User: The target is a gamma carbonic anhydrase family protein from Bacteria, and the binder is a 78-residue minibinder.
Target sequence: MNKDKMMQKPVIHDTVYLAPGARVTGSVVIGANCTIWPGAVLRGDEDDIVIGERSNVQDNAVLHQSIGLPVIIGNDVTIGHLAIVHSATIGNNVLIGMGAIVLDGAVVEDNVLIGAGALIAPNKRIPSGSLVVGSPGRVIRKLTEDEIAGISKNAADYVALGEAYQNVE
Starting binder sequence: SREDYIDFALTLVYEAQQKGIKIMTREIAREIYDEFVEHDEKEDLEIEDEMLEELAKLIRDGKFTQEIAEEVVDKYVN

Here is the predicted structure of the unmutated complex.
Amino acid sequence: MNKDKMMQKPVIHDTVYLAPGARVTGSVVIGANCTIWPGAVLRGDEDDIVIGERSNVQDNAVLHQSIGLPVIIGNDVTIGHLAIVHSATIGNNVLIGMGAIVLDGAVVEDNVLIGAGALIAPNKRIPSGSLVVGSPGRVIRKLTEDEIAGISKNAADYVALGEAYQNVE
Amino acid sequence: SREDYIDFALTLVYEAQQKGIKIMTREIAREIYDEFVEHDEKEDLEIEDEMLEELAKLIRDGKFTQEIAEEVVDKYVN
């Protein structure tokens, strides 16, 4: 337990949409145009959670960490429904599928798609451009250019959705 | 290699799910295979029509698991 981290107040850019029921506590930094959806839990009480820009943490997803192993998430990242990212580093333009689990010390490079329900083992490095499926996770091929663009489009769609929710009268 | 065919089999079921393919035929599986080997620069990797049909049938019948697909691959890769 890291008392300094649990006492910190999250630093959340004022463009971020925090849905009702999202819970963000401790050492958490969230960049511009991110969206945090109902039931998501971002608990920065053991180490840092840092999220870049235009990323989304969907319904009931969980970000947590062990002491010494922060959660680092880049730009244009989708953390799907019920996904768990624990003490891992996620690059830019990554889709973490619903129900996937990314474990301590894993590094997911840019432009990666982790399929629904996949398990990324501790300390596993997933190379840029990979499609990963299964438990334990297996790189089964490279993503196509259209699939990489689809990850970007999904992130952009969530930014627009968050703006729409903020504008509901 | 054996692993390449397993990667393809998993790609086949992934593509079926993502594209909403209701009936996986050998012809559709062949198209997916051709894209798979071209995209990953594995054009010299050949697959028998019988193996394609067995994998497609697993998907069509709702019986696909990685374990069963590996068994199918092992029948053709010796």
């Amino acid at each position: 337990m890291n008392k300094d981290k649990m006492m910190q107040k999250p630093v959340i850019h004022d463009t971020v949409y925090l849905a009702p029921g999202a819970r963000v506590t401790g050492s958490v930094v969230i960049g511009a145009n991110c969206t945090i959806w109902p039931g998501a839990v971002l608990r920065g009480d053991e180490d840092d959670i840092v999220i870049g820009e235009r990323s989304n943490v969907q319904d009931n997803a969980v970000l947590h960490q062990s002491i010494g192993l922060p959660v680092i998430i880049g730009n244009d990242v989708t953390i799907g429904h019920l996904a768990i990212v624990h003490s891992a580093t996620i690059g830019n333009n990554v889709l973490i599928g619903m129900g996937a689990i990314v474990l301590d010390g894993a590094v997911v490079e840019d432009n990666v798609l982790i399929g629904a329900g996949a398990l990324i083992a501790p300390n596993k490095r997933i190379p840029s451009g990979s499609l990963v499926v299964g438990s334990p996770g297996r790189v089964i091929r490279k993503l196509t250019e259209d699939e990489i663009a689809g990850i970007s489009k999904n992130a952009a769609d969530y930014v627009a959705l968050g703006e729409a929710y903020q504008n509901v009268e | 290699s054996r692993e390449d065919y397993i990667d393809f089999a998993l790609t086949l079921v992934y593509e079926a799910q993502q594209k909403g393919i209701k009936i996986m035929t050998r012809e559709i599986a062949r198209e997916i295979y051709d894209e798979f080997v071209e995209h990953d620069e594995k054009e010299d990797l050949e697959i028998e029509d019988e193996m394609l049909e067995e994998l497609a049938k697993l998907i069509r019948d709702g019986k696909f698991t990685q374990e069963i697909a590996e068994e199918v691959v092992d029948k053709y890769v010796n």
The structures here are computed, and so is every verdict on whether a substitution helps, hurts or leaves binding alone; none of it is measured. Take E15N with H39Y first. What do those binder residues do, and how does the design fare?

Model: E15, on the binder's helix 1, forms a salt bridge with the target's R141, though it also sits near the like-charged E147. H39, on helix 2, hydrogen-bonds through its side chain to the backbone of the target's K142 and L143 and also contacts T144. With both substitutions, the design ranks far lower than the start, which remains the running best. The model gives no reliable placement for N15 or Y39. One likely factor is that neutral asparagine cannot keep the salt bridge, but the pair does not show which change matters more.

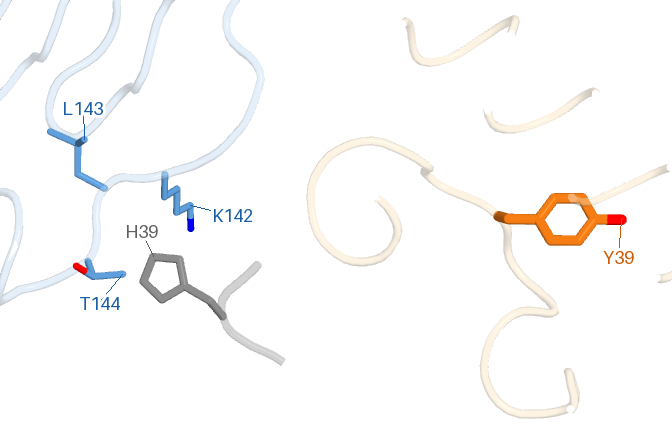
H39Y laid onto the earlier design's pose, near the target's K142, L143 and T144, with the old side chain gray, the new one orange and target residues blue. Here and below, any dashes link polar atoms that lie close in one sampled model; the text goes by what most predictions agree on, which may be fewer bonds.

User: What about F36Q with D40W, both on helix 2?

Model: In the running best, F36 and D40 both lie against the target's R141. Predicted binding is reduced with the two substitutions, and neither is carried forward. No trustworthy contacts emerge for Q36 or W40. Perhaps R141 is less well served once the aromatic ring at 36 and the negative charge at 40 are gone, though the two effects can't be separated.

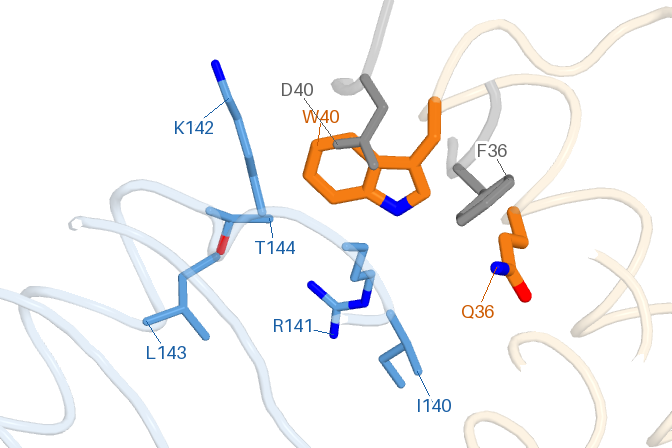
F36Q and D40W, with the target's I140, R141, K142, L143 and T144.

User: And Q66V, over on helix 4?

Model: Q66 makes only marginal contact with the target's R138. Even so, the substitution is predicted to diminish binding strongly, so Q66 stays. The model is unsure where V66 sits. Valine loses glutamine's polar group, but so slight a contact doesn't explain so large a drop.

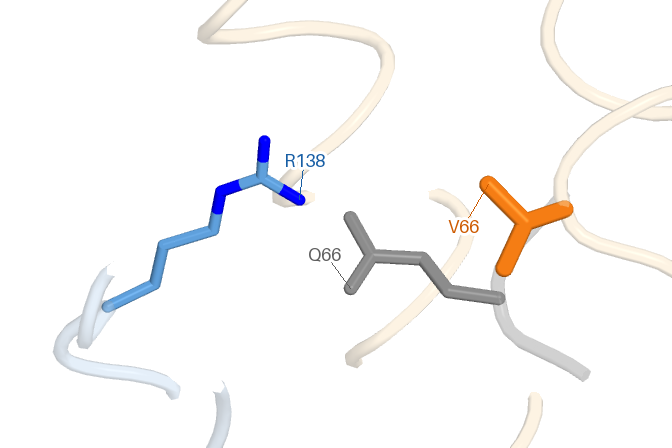
Q66V, with the target's R138.

User: Next is D7V, on helix 1. What does D7 do there?

Model: D7 forms a salt bridge with the target's R138 and also rests against I140. Predicted affinity is lower with valine, and the running best keeps D7. V7 has no dependable pose. Valine could suit I140, but it has no charge or polar group to offer R138, which probably costs more.

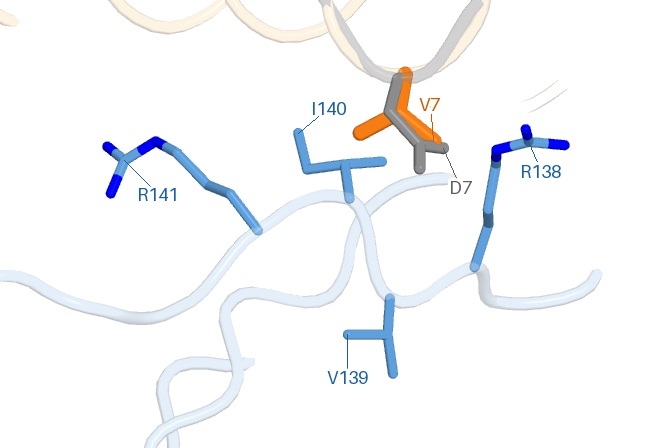
D7V laid onto the earlier design's pose, with the target's R138, V139, I140 and R141.

User: Now D40E, which keeps the charge and lengthens the side chain.

Model: D40 touches only the target's R141. With glutamate, the design ranks higher and becomes the new running best. E40 still lies against R141, and its side chain gains a hydrogen bond to the backbone of K142. The extra length probably allows that added contact while keeping a negative charge beside arginine.

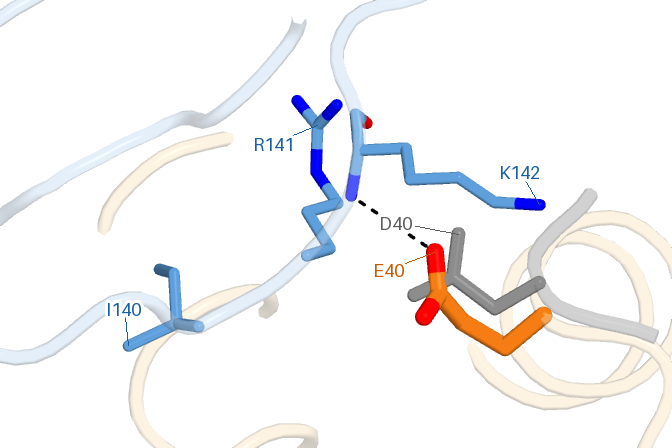
D40E, with the target's I140, R141 and K142.

User: With E40 in place, how does D7A plus T11Y do?

Model: D7 pairs with the target's R138 and contacts I140; T11, one turn further along helix 1, touches R141. Together the substitutions are expected to reduce affinity greatly, and both are dropped. Neither new residue is placed with confidence. Alanine can't replace the salt bridge, and tyrosine is much bulkier than threonine, so either could contribute.

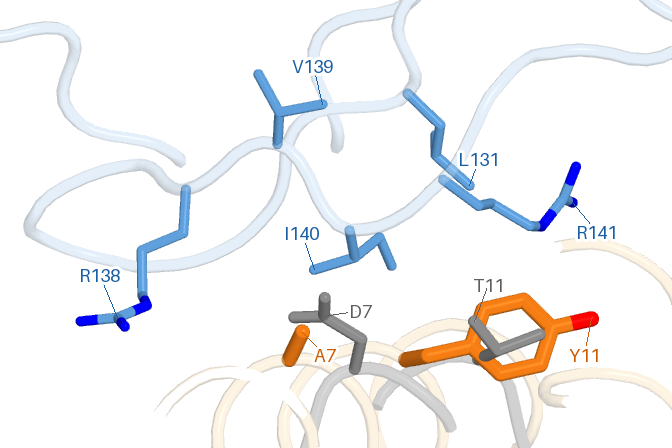
D7A and T11Y, with the target's L131, R138, V139, I140 and R141.

User: Suppose both acids facing R138 become methionine: E3M and D7M?

Model: E3, near the start of helix 1, holds the target's R138 twice, by a salt bridge and by a hydrogen bond from its own backbone. D7 adds a second salt bridge to R138 and touches I140. The double substitution ranks far below the running best, which is unchanged. The poses of M3 and M7 are uncertain. The likely reason is that R138 loses both negatively charged partners at once.

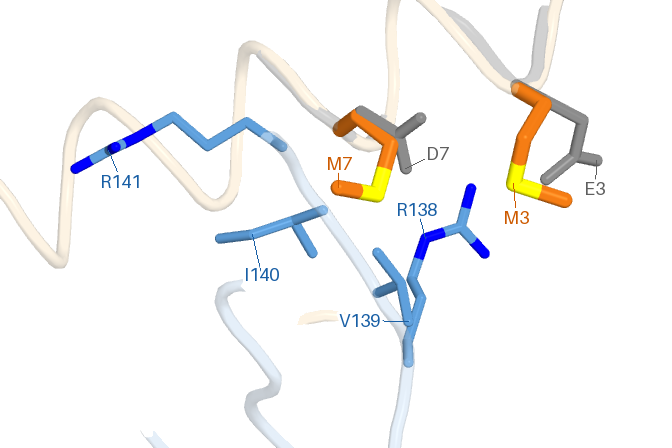
E3M and D7M laid onto the earlier design's pose, with the target's R138, V139, I140 and R141.

User: What does T11N do by itself?

Model: T11 simply contacts the target's R141. Predicted binding is reduced with asparagine, so T11 is retained. Yet N11 is seen hydrogen-bonding to R141 and touching I140, while the binder's L10 gains contact with V133. On the other side, H39 loses its contact with K142. That loss may matter, but the contacts as a whole don't clearly explain the result.

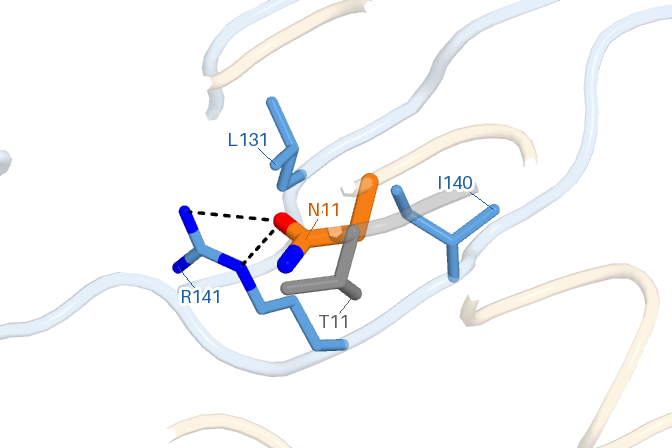
T11N, with the target's L131, I140 and R141.

User: Back to position 40: E40Y?

Model: E40 lies along the target's R141 and hydrogen-bonds to the backbone of K142. Replacing it with tyrosine is predicted to diminish binding severely, and E40 stays. No firm contacts can be read for Y40. Tyrosine is neutral, so it can't balance the positive charge of R141 and K142 as glutamate does.

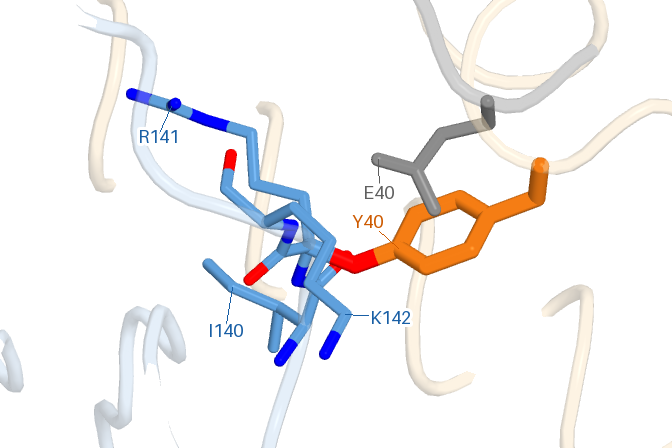
E40Y, with the target's I140, R141 and K142.

User: Then F36V together with E40D, which returns position 40 to its original residue?

Model: F36 contacts the target's R141, and E40 contacts R141 and the backbone of K142. Predicted affinity is far lower with the pair, and neither is kept. Neither residue's new position is clear. Aspartate ranked below glutamate earlier, so E40D may account for part of the loss; replacing phenylalanine's ring with the smaller valine may add to it.

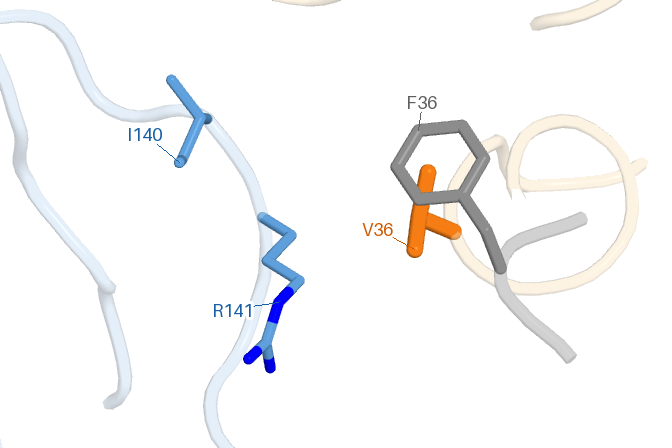
F36V, with the target's I140 and R141.

User: How about D7N with T11N, putting asparagine at both positions?

Model: D7 has its salt bridge to the target's R138 and its contact with I140; T11 touches R141. This design ranks higher and becomes the running best. N7 hydrogen-bonds to R138 and still rests against I140, while N11 hydrogen-bonds to R141. Since T11N alone ranked lower, D7N appears to help when N11 is present. Why isn't obvious, as a salt bridge has been exchanged for a neutral hydrogen bond.

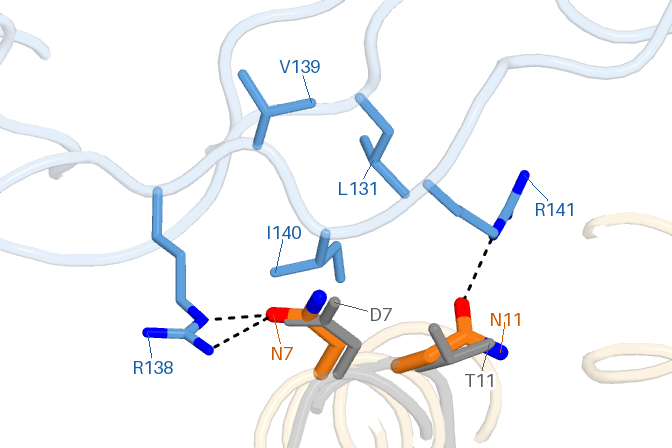
D7N and T11N, with the target's L131, R138, V139, I140 and R141.

User: On that background, what happens with L10K and E40K?

Model: L10, on helix 1, sits against the target's V133 and I140, and E40 serves R141 and K142. The two lysines are expected to reduce affinity sharply, so the running best stands. The model commits to no pose for either. Lysine puts a charge beside greasy residues at 10 and a like charge near R141 and K142 at 40, both plausible penalties.

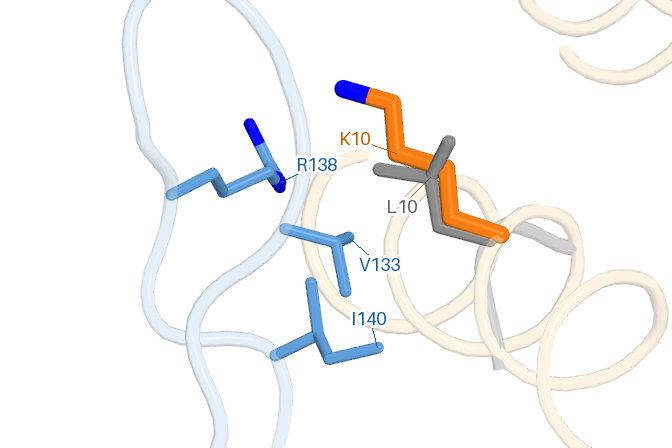
L10K laid onto the earlier design's pose, with the target's V133, R138 and I140.

User: And Y14I with E15K, side by side on helix 1?

Model: Y14 contacts the target's L131, while E15 has its salt bridge with R141 and its uneasy closeness to E147. Predicted binding is greatly reduced, and both original residues remain. Where I14 and K15 would settle is unclear. K15 might have eased the clash with E147, but it would face R141 with the same charge, which probably outweighs that. The share due to Y14I is unknown.

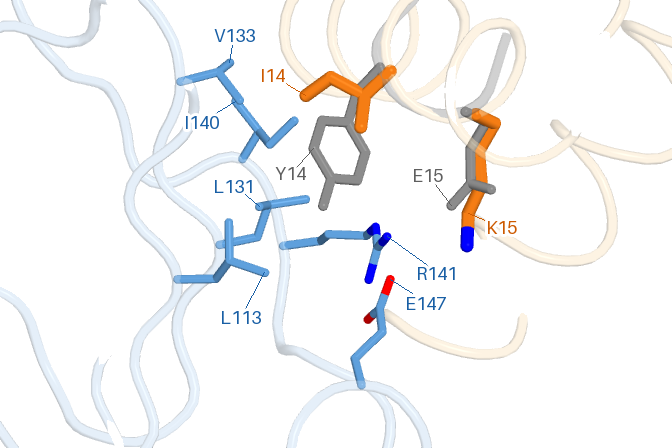
Y14I and E15K laid onto the earlier design's pose, with the target's L113, L131, V133, I140, R141 and E147.

User: What about V13F on helix 1 with I28K on helix 2?

Model: Neither V13 nor I28 makes a steady contact with the target. The pair is predicted to boost binding, and both substitutions are carried forward. F13 and K28 make no steady contact either, so the interface doesn't explain the gain. An indirect effect within the binder is possible, but nothing here shows it or divides the credit.

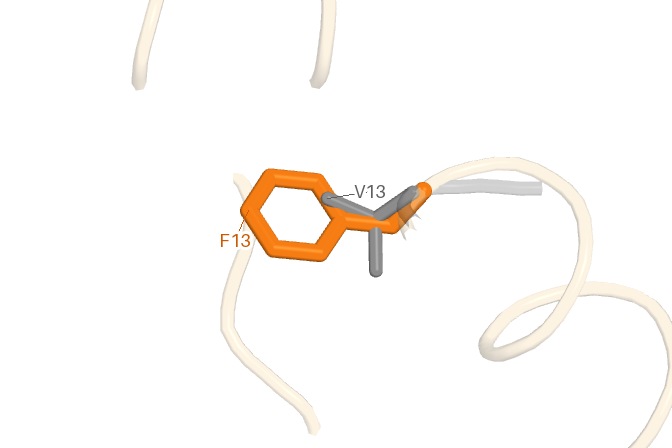
V13F, with no target residue close enough to be drawn.

User: Now N7V and E40A together?

Model: N7 hydrogen-bonds to the target's R138 and touches I140; E40 contacts R141 and the backbone of K142. This design ranks far lower, leaving the running best as it was. Neither replacement has a settled pose. Both remove polar groups beside positively charged residues, which likely hurts, though the pair leaves their shares unresolved.

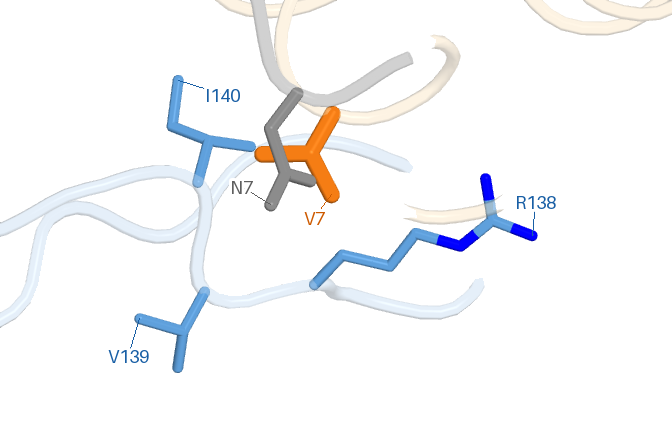
N7V, with the target's R138, V139 and I140.

User: And N7Y alone?

Model: N7 has the same two partners, R138 and I140. Predicted affinity drops a long way with tyrosine, and N7 is kept. Y7 can't be placed reliably. Tyrosine has a polar hydroxyl, so polarity alone isn't enough; its bulk may be the problem.

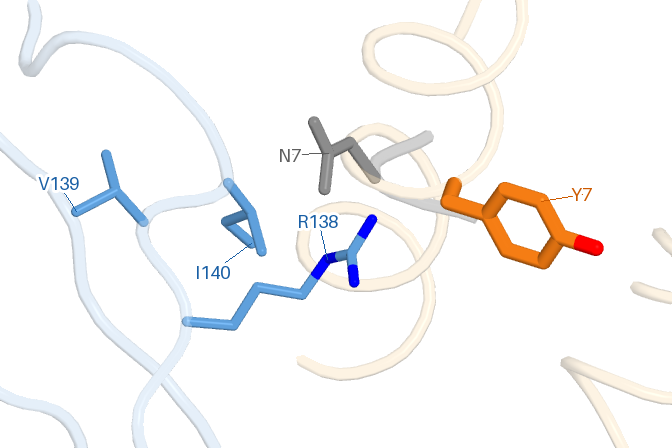
N7Y laid onto the earlier design's pose, with the target's R138, V139 and I140.

User: Which design stands at the end, and what does this target want from a binder?

Model: The best design carries D7N, T11N, V13F, I28K and D40E, and it ranks far higher than the start.
Final binder sequence: SREDYINFALNLFYEAQQKGIKIMTREKAREIYDEFVEHEEKEDLEIEDEMLEELAKLIRDGKFTQEIAEEVVDKYVN

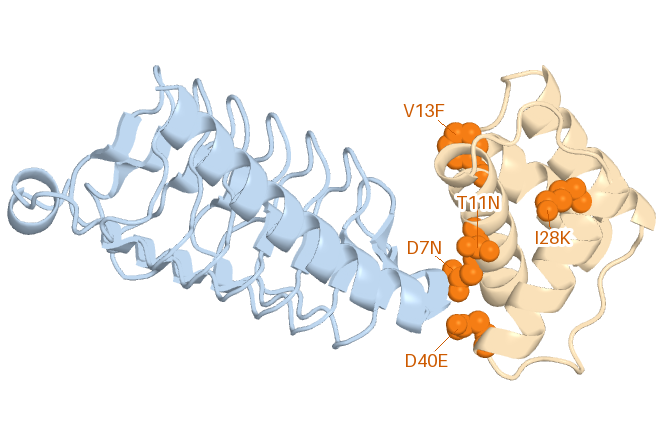
The whole final complex, with the target pale blue, the binder pale orange and the side chains that differ from the start as orange spheres.

The predictions favor a binder that answers the target's positive stretch, R138, R141 and K142, with acidic and polar side chains, and its greasy residues with matching ones.

On helix 1, E3 and E15 supply negative charge to R138 and R141; their replacements ranked lower, but only alongside other substitutions. Position 7 wants a compact polar residue: asparagine is favored with N11, while valine and tyrosine each lost when tried alone. N11 is favored only in that pairing, since it ranked lower beside D7. L10 meets V133 and I140, and Y14 meets L131, so a greasy and an aromatic side chain look suitable, though neither position was tested by itself.

On helix 2, position 40 has the clearest lesson: glutamate beats aspartate, and tyrosine loses badly. F36 against R141 and H39 at the K142 backbone also seem worth keeping, with the doubt that comes from paired tests. Q66 is best left alone, for reasons the contacts don't reveal.

What to avoid is losing the acids near R138 and R141, and probably adding lysine at 10, 15 or 40. The gain from V13F and I28K is a reminder that positions away from the interface can matter too, even when the cause is unknown.